# Redesigning a Minibinder for Ribosomal Protein bS6, Trial by Trial

The target is the small ribosomal subunit protein bS6.

Target sequence: MRHYEIVFMVHPDQSEQVAGMIERYTGSITEAGGTIHRLEDWGRRQMAYPINKLHKAHYVLMNVESEQAVIDELETAFRYNDAVLRNMIMRTKAAITEPSVMMKAKEERSAKREDAAPRAEEAAAE

Starting binder sequence: GEEEEEEEEEEEEKARELGLLILDHFPFVPPDKKSGSYVTLYIEIDENGVVKLSIKAKITEEQEKELKKRFKEEAKELGLKVKIKFVNQ

Here is the predicted structure of the unmutated complex.
Amino acid sequence: MRHYEIVFMVHPDQSEQVAGMIERYTGSITEAGGTIHRLEDWGRRQMAYPINKLHKAHYVLMNVESEQAVIDELETAFRYNDAVLRNMIMRTKAAITEPSVMMKAKEERSAKREDAAPRAEEAAAE
Amino acid sequence: GEEEEEEEEEEEEKARELGLLILDHFPFVPPDKKSGSYVTLYIEIDENGVVKLSIKAKITEEQEKELKKRFKEEAKELGLKVKIKFVNQ
Repeated sequence: MRHYEIVFMVHPDQSEQVAGMIERYTGSITEAGGTIHRLEDWGRRQMAYPINKLHKAHYVLMNVESEQAVIDELETAFRYNDAVLRNMIMRTKAAITEPSVMMKAKEERSAKREDAAPRAEEAAAE
Repeated sequence: GEEEEEEEEEEEEKARELGLLILDHFPFVPPDKKSGSYVTLYIEIDENGVVKLSIKAKITEEQEKELKKRFKEEAKELGLKVKIKFVNQ
């Protein structure tokens, strides 16, 4: 078993499919005896370069412990899934369980919006 | 020791940053989403601290040369030693 960090980018029109993709991909790993140490759904994010006029993609982060053969199969599954635009697989030395910098920043922004949005929406409704 | 683990974690974090930058900044949009528009990036750090990048994409030799130069420059700014390989899909 080796440790891997995986990021895959999904077409924004397929965001509703992402939960099912995560379930299938993590299931493939755990059924083969692997472990999911971290799983983060980063949601839709702005891309630096548009892909065929797309400006956003849905990003998912997974840190897994798995056999190489299972990771090779997963890469193949990403490649044949038309909704997956790109992927990154990085071999890491150990399990990573701490929230990513990206998730911490997202949580911080969401907290600010929730505080402002409820008050603004309530004031407008009144 | 402890200092070596911290350096390895820093290298890993910087390699991750480079990987996300490459993934997010890959400018070419092939005509076929399934086979041509798809980019796969594999990252491994070897025993000498060299970040090995394997990029599967459908690009020309001219595009490959340009991207290698650009990604090596980005890696240098992060303080990484890199070896970049493009692999035909």

Every structure and binding outcome described here is a model's prediction, not an experimental finding.

## Trial 1: R16Q, F28L, Y42V, I43L

All told, the variant with R16Q (helix 1), F28L (loop), Y42V and I43L (both strand 1) is predicted to bind the target more weakly than the parent sequence, here the starting design, which stays in place. The binder's R16 forms a salt bridge with the target's E5, although the target's R38 puts a like charge nearby; Q16 keeps only a hydrogen bond to E5. Y42 packs on the target's I89, which V42 hardly reaches. L43 preserves the contacts of I43 with M88 and M90, and L28 gains I51. Losing charge at E5 and bulk at I89 may explain the drop, though the four substitutions cannot be separated.

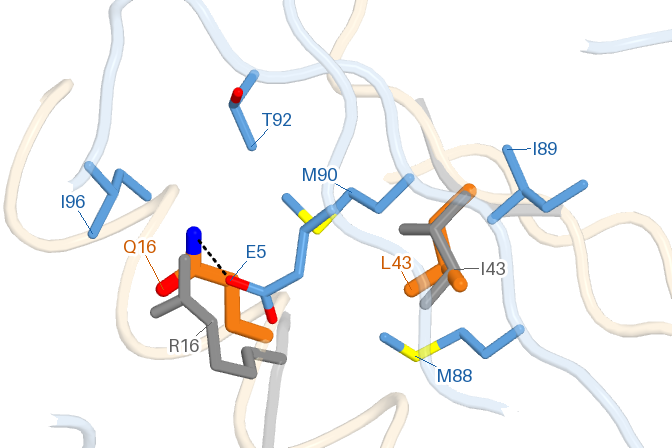
Close-up of I43L and R16Q, with the old side chains in gray, the new ones in orange and target residues including E5, M88 and M90 in blue. Here and below, any dashes link polar atoms that lie close in one sampled model; the discussion ignores those that don't recur across predictions.

## Trial 2: E12R, R16L, K34D, Y38F

The binder bearing E12R and R16L (helix 1) with K34D and Y38F (loop) is predicted to stick to the target better than the running best. All four substitutions are carried forward. R12 now forms the salt bridge with the target's E5, giving up E12's packing on M90 and its hydrogen bond to the backbone of K93. L16 packs on E5 and M88. F38 loses the tyrosine's hydrogen bond to N87 but still packs on F78 and R79, and adds V84 and L85. D34 makes no steady contact. A plausible reading is that a basic residue at 12 suits acidic E5 while a greasy one at 16 suits M88; the trial does not divide the credit.

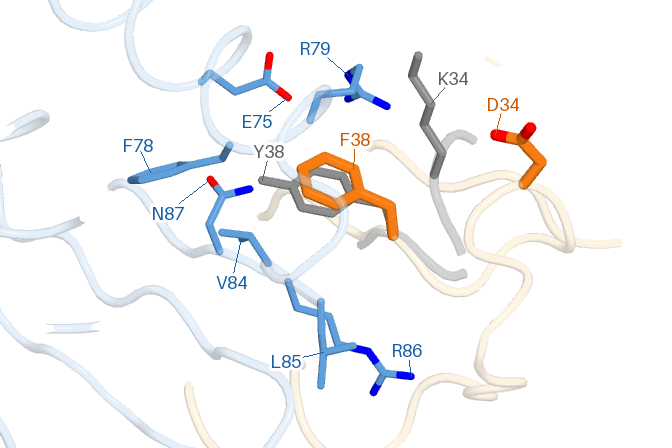
Close-up of Y38F and K34D beside target residues F78, R79, V84 and L85.

## Trial 3: H25K, V39T, I43V

H25K (loop), V39T and I43V (strand 1) in the binder are together expected to leave affinity for the target about where it was, so the parent sequence stays. K25 still packs on the target's Y49 and adds A48. T39 trades packing on R86 for packing on R79 and keeps its backbone pairing with N87. V43 still packs on M88 and M90 and pairs with I89 and R91. Elsewhere, F38 gives up F78, R79 and V84 but picks up R86. The modest changes in side-chain size probably cost little because the strand pairing survives.

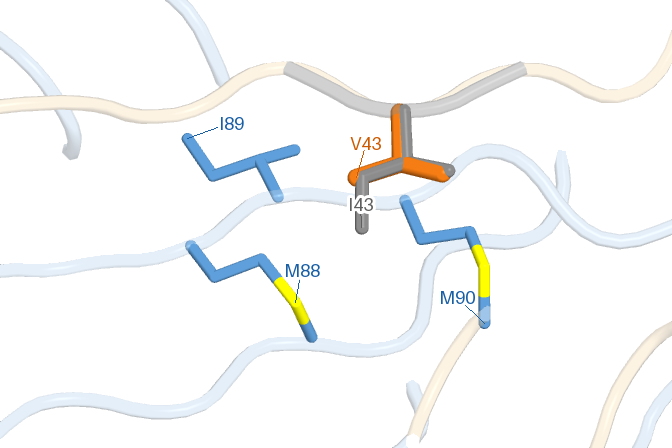
Close-up of I43V beside target residues M88, I89 and M90.

## Trial 4: F26H, L41F, K56T

Binding of the target by this binder after F26H (loop), L41F (strand 1) and K56T (strand 2) is predicted to deteriorate sharply, and the parent sequence is kept. F26 offers a backbone hydrogen bond to the target's R86; H26 loses it and packs on Y49 instead. F41 still packs on M88 and pairs with I89, but its backbone bond to N87 is gone. K56 sits near the like charge of R79, and T56 hardly touches that residue. The larger ring at 41 may disturb the strand's fit, but any of the three could be responsible.

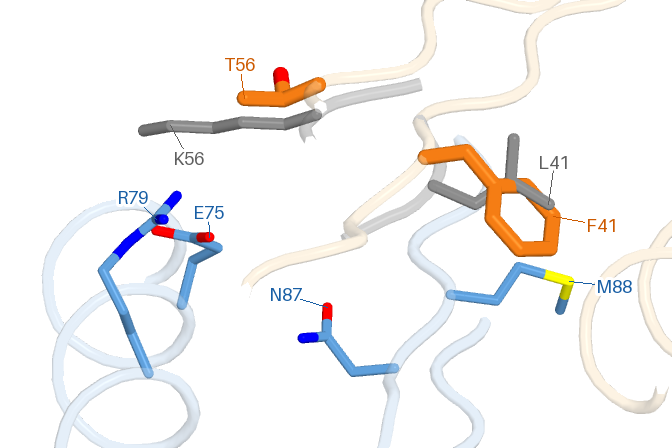
Close-up of L41F and K56T beside target residues N87, M88, E75 and R79.

## Trial 5: P27S, F28L, F38Y, E74K

All told, the variant with P27S, F28L and F38Y (loop) plus E74K (helix 2) is predicted to bind the target more weakly, and the parent sequence stays. S27 keeps P27's backbone hydrogen bond to the target's R86. F28 packs on L54, L85 and R86 and has a backbone bond to N52; L28 loses that bond and touches the same surface only lightly. Y38 keeps the contacts of F38 and regains a hydrogen bond to N87. Residue 74 makes no steady contact either way. The thinner packing at 28 is one possible cause.

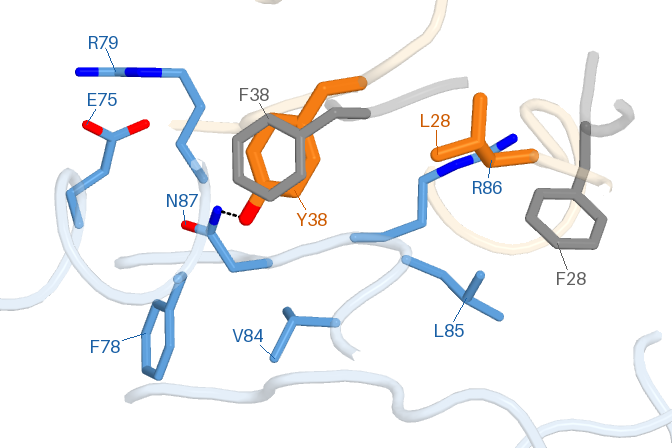
Close-up of F38Y and F28L beside target residues F78, R79, L85, R86 and N87.

## Trial 6: R12H, P27N, F28M, I43E

The binder bearing R12H (helix 1), P27N and F28M (loop) and I43E (strand 1) is predicted to stick to the target worse than the running best, which remains in place. H12 replaces the salt bridge to the target's E5 with a hydrogen bond. N27 loses its backbone bond to R86 and packs on M47 and I51, while M28 moves to Y49. E43 keeps the strand pairing with I89 and R91 but packs only on M90, no longer on M88. A charged side chain is probably a poor match for these methionines, though its share of the loss is unknown.

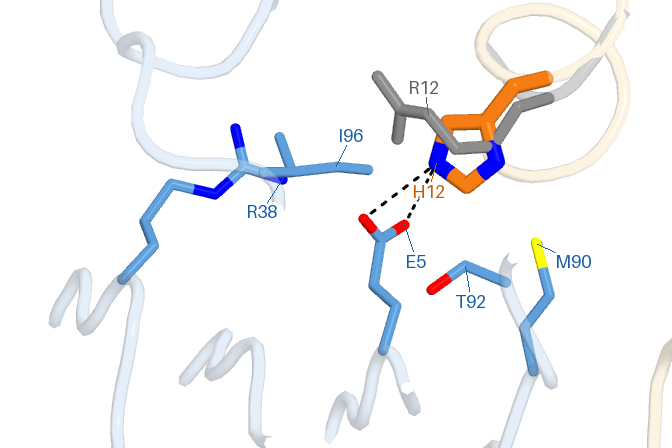
Close-up of R12H beside target residues E5, R38, M90, T92 and I96.

## Trial 7: G19D, F26R, K33Q

G19D (helix 1), F26R and K33Q (both loop) in the binder are together expected to lower affinity for the target by a large margin, so the parent sequence stays. There, G19 makes only slight contact with the target's M88, F26 gives a backbone hydrogen bond to R86, and the side chain of K33 bonds to the backbone of N81. For the variant, the model settles on no reliable placement, so its new contacts cannot be read and the contacts do not explain the result.

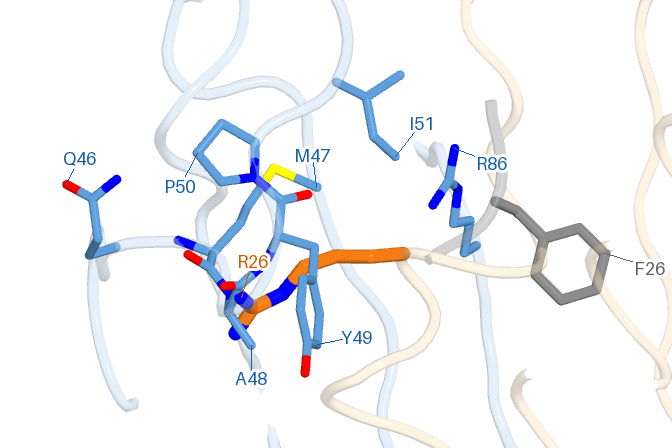
F26R near target residues M47, Y49 and R86, with the variant laid onto the earlier design's pose.

## Trial 8: D24E, H25Q, F28G, F38Y

Binding of the target by this binder after D24E (helix 1), H25Q, F28G and F38Y (loop) is predicted to remain comparable, and the parent sequence is retained. E24 keeps D24's hydrogen bonds to the target's Y59 and the backbone of A48, as well as packing on M47. Q25 still packs on Y49. G28 gives up nearly all of F28's contacts. Y38 loses V84 but gains hydrogen bonds to N87 and the backbone of R79. The conserved acid at 24 and aromatic ring at 38 may help offset the bare position 28.

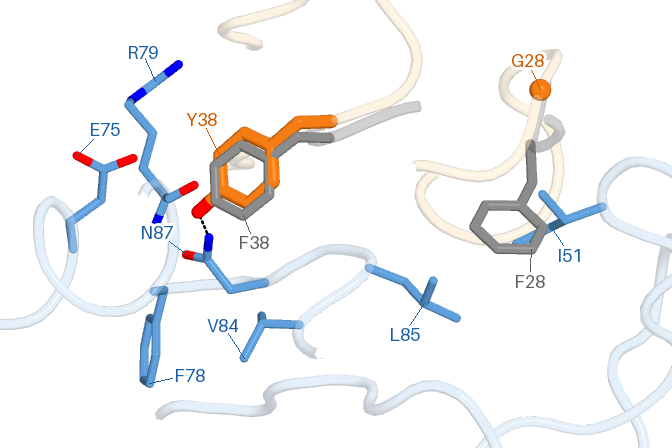
Close-up of F38Y and F28G beside target residues F78, R79, L85 and N87.

## Trial 9: G19K, L41F, I43M

All told, the variant with G19K (helix 1), L41F and I43M (strand 1) is predicted to bind the target much more weakly, and the parent sequence holds. K19 forms a salt bridge with the target's E5 and packs on M88. Yet the pose shifts: R12 loses its own salt bridge with E5, and E8 loses the one with K93. F41 and M43 keep the packing and strand pairing of the residues they replace. K19 may be competing with R12 for the same acidic residue.

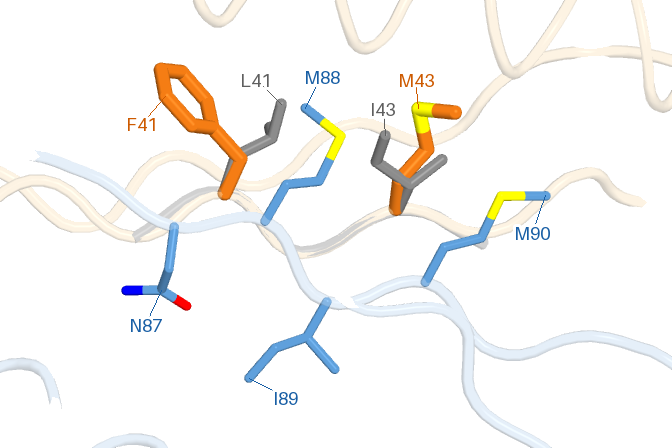
Close-up of I43M and L41F beside target residues N87, M88, I89 and M90.

## Trial 10: D24F, F38R, L41K

The binder bearing D24F (helix 1), F38R (loop) and L41K (strand 1) is predicted to stick to the target far worse than the running best, which is kept. In the parent sequence, D24 hydrogen-bonds to the target's Y59 and the backbone of A48, F38 packs on F78, R79, V84 and L85, and L41 packs on M88. The variant has no dependable modelled position, so its contacts stay unknown. Placing positive charge where F38 and L41 meet greasy residues is a likely problem.

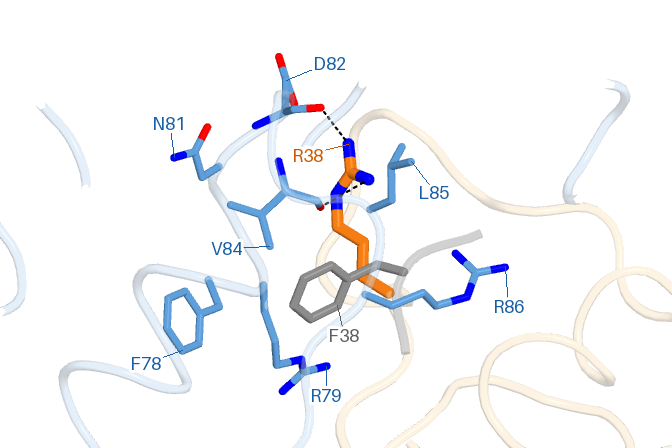
Close-up of F38R beside target residues F78, R79, V84 and L85.

## Trial 11: E8R, D24L, L41Y

E8R and D24L (helix 1) with L41Y (strand 1) in the binder are expected to lower affinity for the target greatly, and the parent sequence remains. E8 has a salt bridge with the target's K93; R8 brings a like charge there instead. L24 loses D24's hydrogen bonds to Y59 and the backbone of A48. Y41 keeps L41's contacts. The pose also shifts, and R12 loses its salt bridge with E5. Charge repulsion at K93 probably contributes, along with the lost polar contacts at 24.

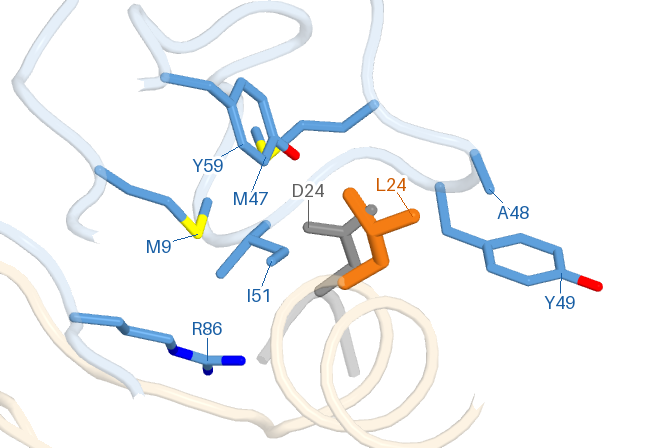
Close-up of D24L beside target residues M47, A48, Y49 and Y59.

## Trial 12: D24E, F26R, V39L

Binding of the target by this binder after D24E (helix 1), F26R (loop) and V39L (strand 1) is predicted to improve, and all three substitutions are carried forward. E24 keeps the hydrogen bonds to the target's Y59 and the backbone of A48 and also packs on Y59. R26 packs on Y49; the backbone bond to R86 that F26 made is lost, but H25 now makes one. L39 keeps V39's packing on R86 and pairing with N87, and S37 gains a hydrogen bond to N52. Arginine can pack well on an aromatic ring, which may help at 26, though the gain belongs to the set.

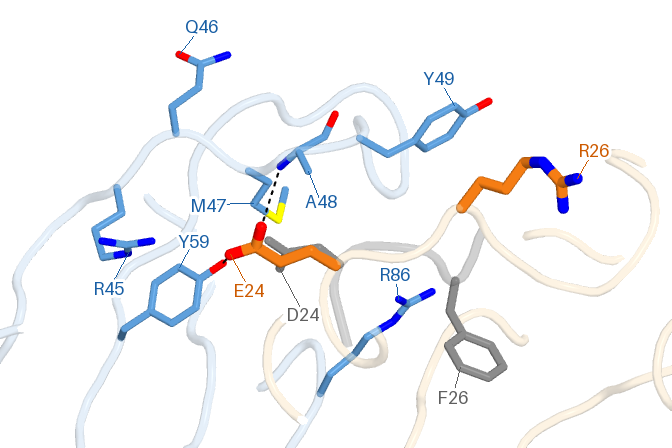
Close-up of D24E and F26R beside target residues M47, A48, Y49, Y59 and R86.

## Trial 13: E13D, A15L, L39F, Q89H

All told, the variant with E13D and A15L (helix 1), L39F (strand 1) and Q89H (loop) is predicted to bind the target much more weakly, and the parent sequence stays. D13 and H89 drop faint contacts with the target's V101 and R79. L15 gains packing on M90, and F39 keeps L39's contacts with R86 and N87. Meanwhile, E8 and R12 lose their salt bridges with K93 and E5. The added bulk at 15 might push the helix out of place, but this trial cannot isolate it.

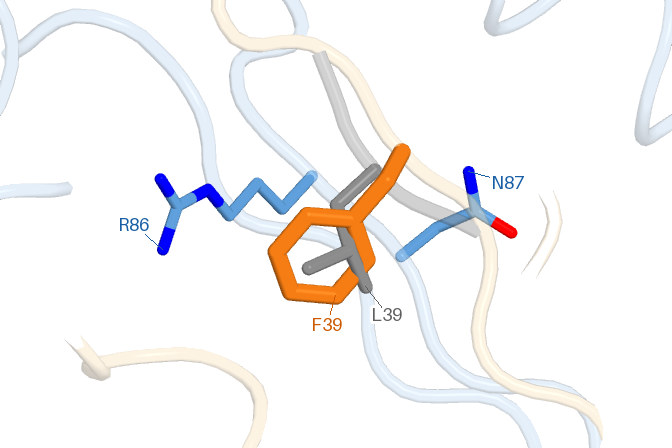
Close-up of L39F beside target residues R86 and N87.

## Trial 14: S37R, F38L, L39D

The binder bearing S37R and F38L (loop) and L39D (strand 1) is predicted to stick to the target worse than the running best, which is retained. S37 hydrogen-bonds to the target's N52 and, through its backbone, to R86; R37 loses both and sits near the like charge of R79. L38 gives up F78, R79 and L85 for R86. D39 keeps the strand pairing with N87 but not the packing on R86. Losing the aromatic ring at 38 is one likely cost among several.

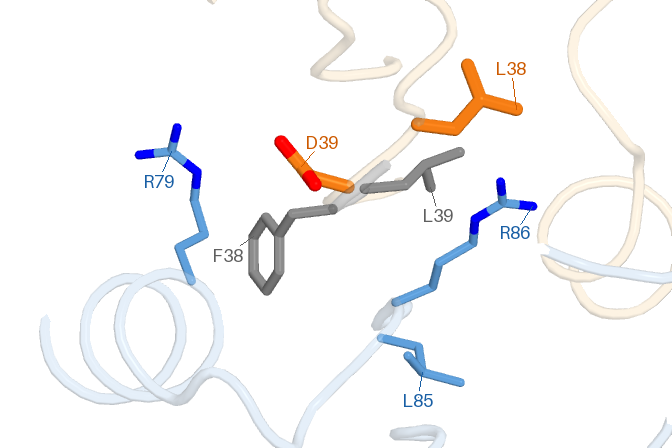
F38L and L39D near target residues R79, L85 and R86, with the old binder laid onto the new pose.

## Trial 15: L16I, S37Q, F38Y

L16I (helix 1), S37Q and F38Y (loop) in the binder are together expected to lower affinity for the target, so the parent sequence remains. I16 still packs on the target's M88 and adds E5 and M90. Y38 loses L85 but gains hydrogen bonds to E75, N87 and the backbone of R79. Q37, however, loses S37's bonds to N52 and R86. Those missing polar contacts may outweigh the gains, though the contacts alone do not settle it.

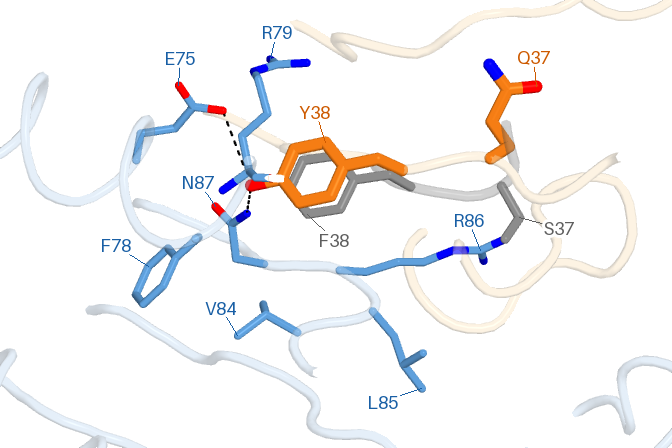
Close-up of F38Y and S37Q beside target residues E75, F78, R79, L85 and N87.

## Trial 16: R26L, L39W, E44Y

Binding of the target by this binder after R26L (loop), L39W and E44Y (strand 1) is predicted to deteriorate, and the parent sequence is kept. L26 swaps R26's packing on the target's Y49 for a backbone hydrogen bond to R86. W39 keeps L39's contacts. Y44 still packs on R91 but cannot form E44's salt bridge with it. That lost charge pairing is a reasonable suspect, as is the change at 26.

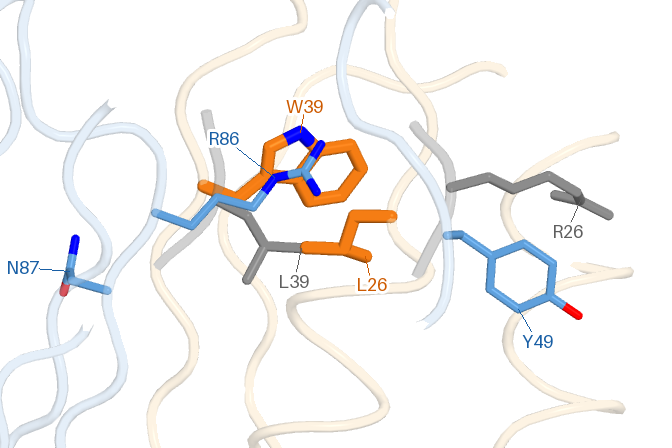
Close-up of L39W and R26L beside target residues Y49, R86 and N87.

## Trial 17: L16K, E24V, H25L

All told, the variant with L16K and E24V (helix 1) and H25L (loop) is predicted to bind the target much more weakly, and the parent sequence stays. K16 gains a salt bridge with the target's E5 but lies near the like charge of R38. V24 packs on M47, Y49 and I51, yet loses E24's hydrogen bonds to Y59 and the backbone of A48. L25 packs on Y49 and loses H25's backbone bond to R86. The lost polar contacts at 24 probably matter, as valine cannot replace them.

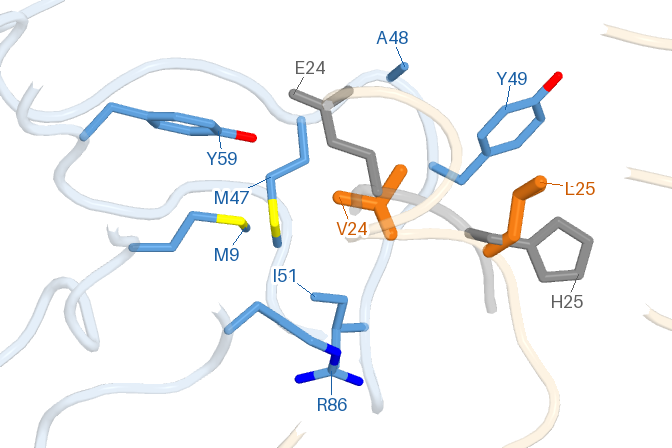
Close-up of E24V and H25L beside target residues M47, A48, Y49, Y59 and R86.

## The Final Design

The overall best is the sequence adopted in trial 12. It carries E12R, R16L, D24E, F26R, K34D, Y38F and V39L, and is predicted to bind far more strongly than the starting design.

Final binder sequence: GEEEEEEEEEEREKALELGLLILEHRPFVPPDKDSGSFLTLYIEIDENGVVKLSIKAKITEEQEKELKKRFKEEAKELGLKVKIKFVNQ

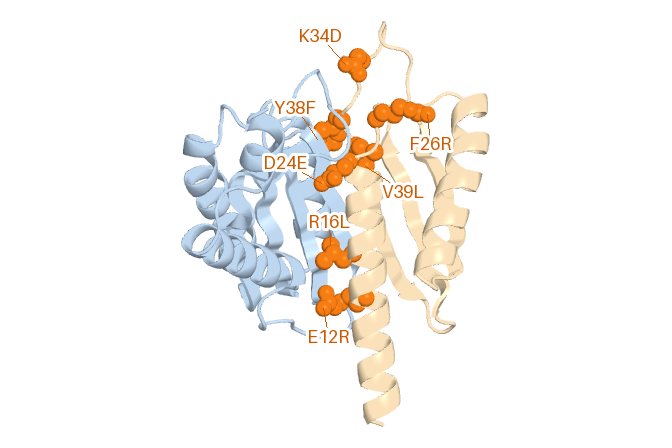
The whole final complex, with the target in pale blue, the binder in pale orange and the side chains that differ from the start as orange spheres.

## What This Target Favors in a Binder

The predictions favor charges on helix 1 that match the target: an acid at 8 for K93 and arginine at 12 for E5. Position 16 does best as leucine against M88; glutamine, isoleucine and lysine all appear in weaker variants, always with other changes.

Position 24 favors an acid that can hydrogen-bond to Y59 and the backbone of A48. Aspartate and glutamate both serve, while every variant with a greasy residue there fares far worse. Position 26 shows why company matters: arginine features in both a large loss and a gain, so it cannot be judged alone.

At 38, an aromatic ring suits the surface around F78, R79 and L85. Phenylalanine is retained, tyrosine gives mixed results, and leucine and arginine appear only in weaker variants. Serine at 37 seems worth keeping for its bonds to N52 and R86.

On strand 1, backbone pairing with N87, I89 and R91 runs alongside the side chains. Leucine at 41 and a medium-sized greasy residue at 43, isoleucine or valine, are the safer choices beside M88 and M90. Leucine is favored at 39, and glutamate at 44 pairs with R91.

What to avoid, as far as grouped substitutions can show, is a positive charge facing K93, charge at 41 or 43, greasy side chains at 24, and any side chain in place of glycine at 19.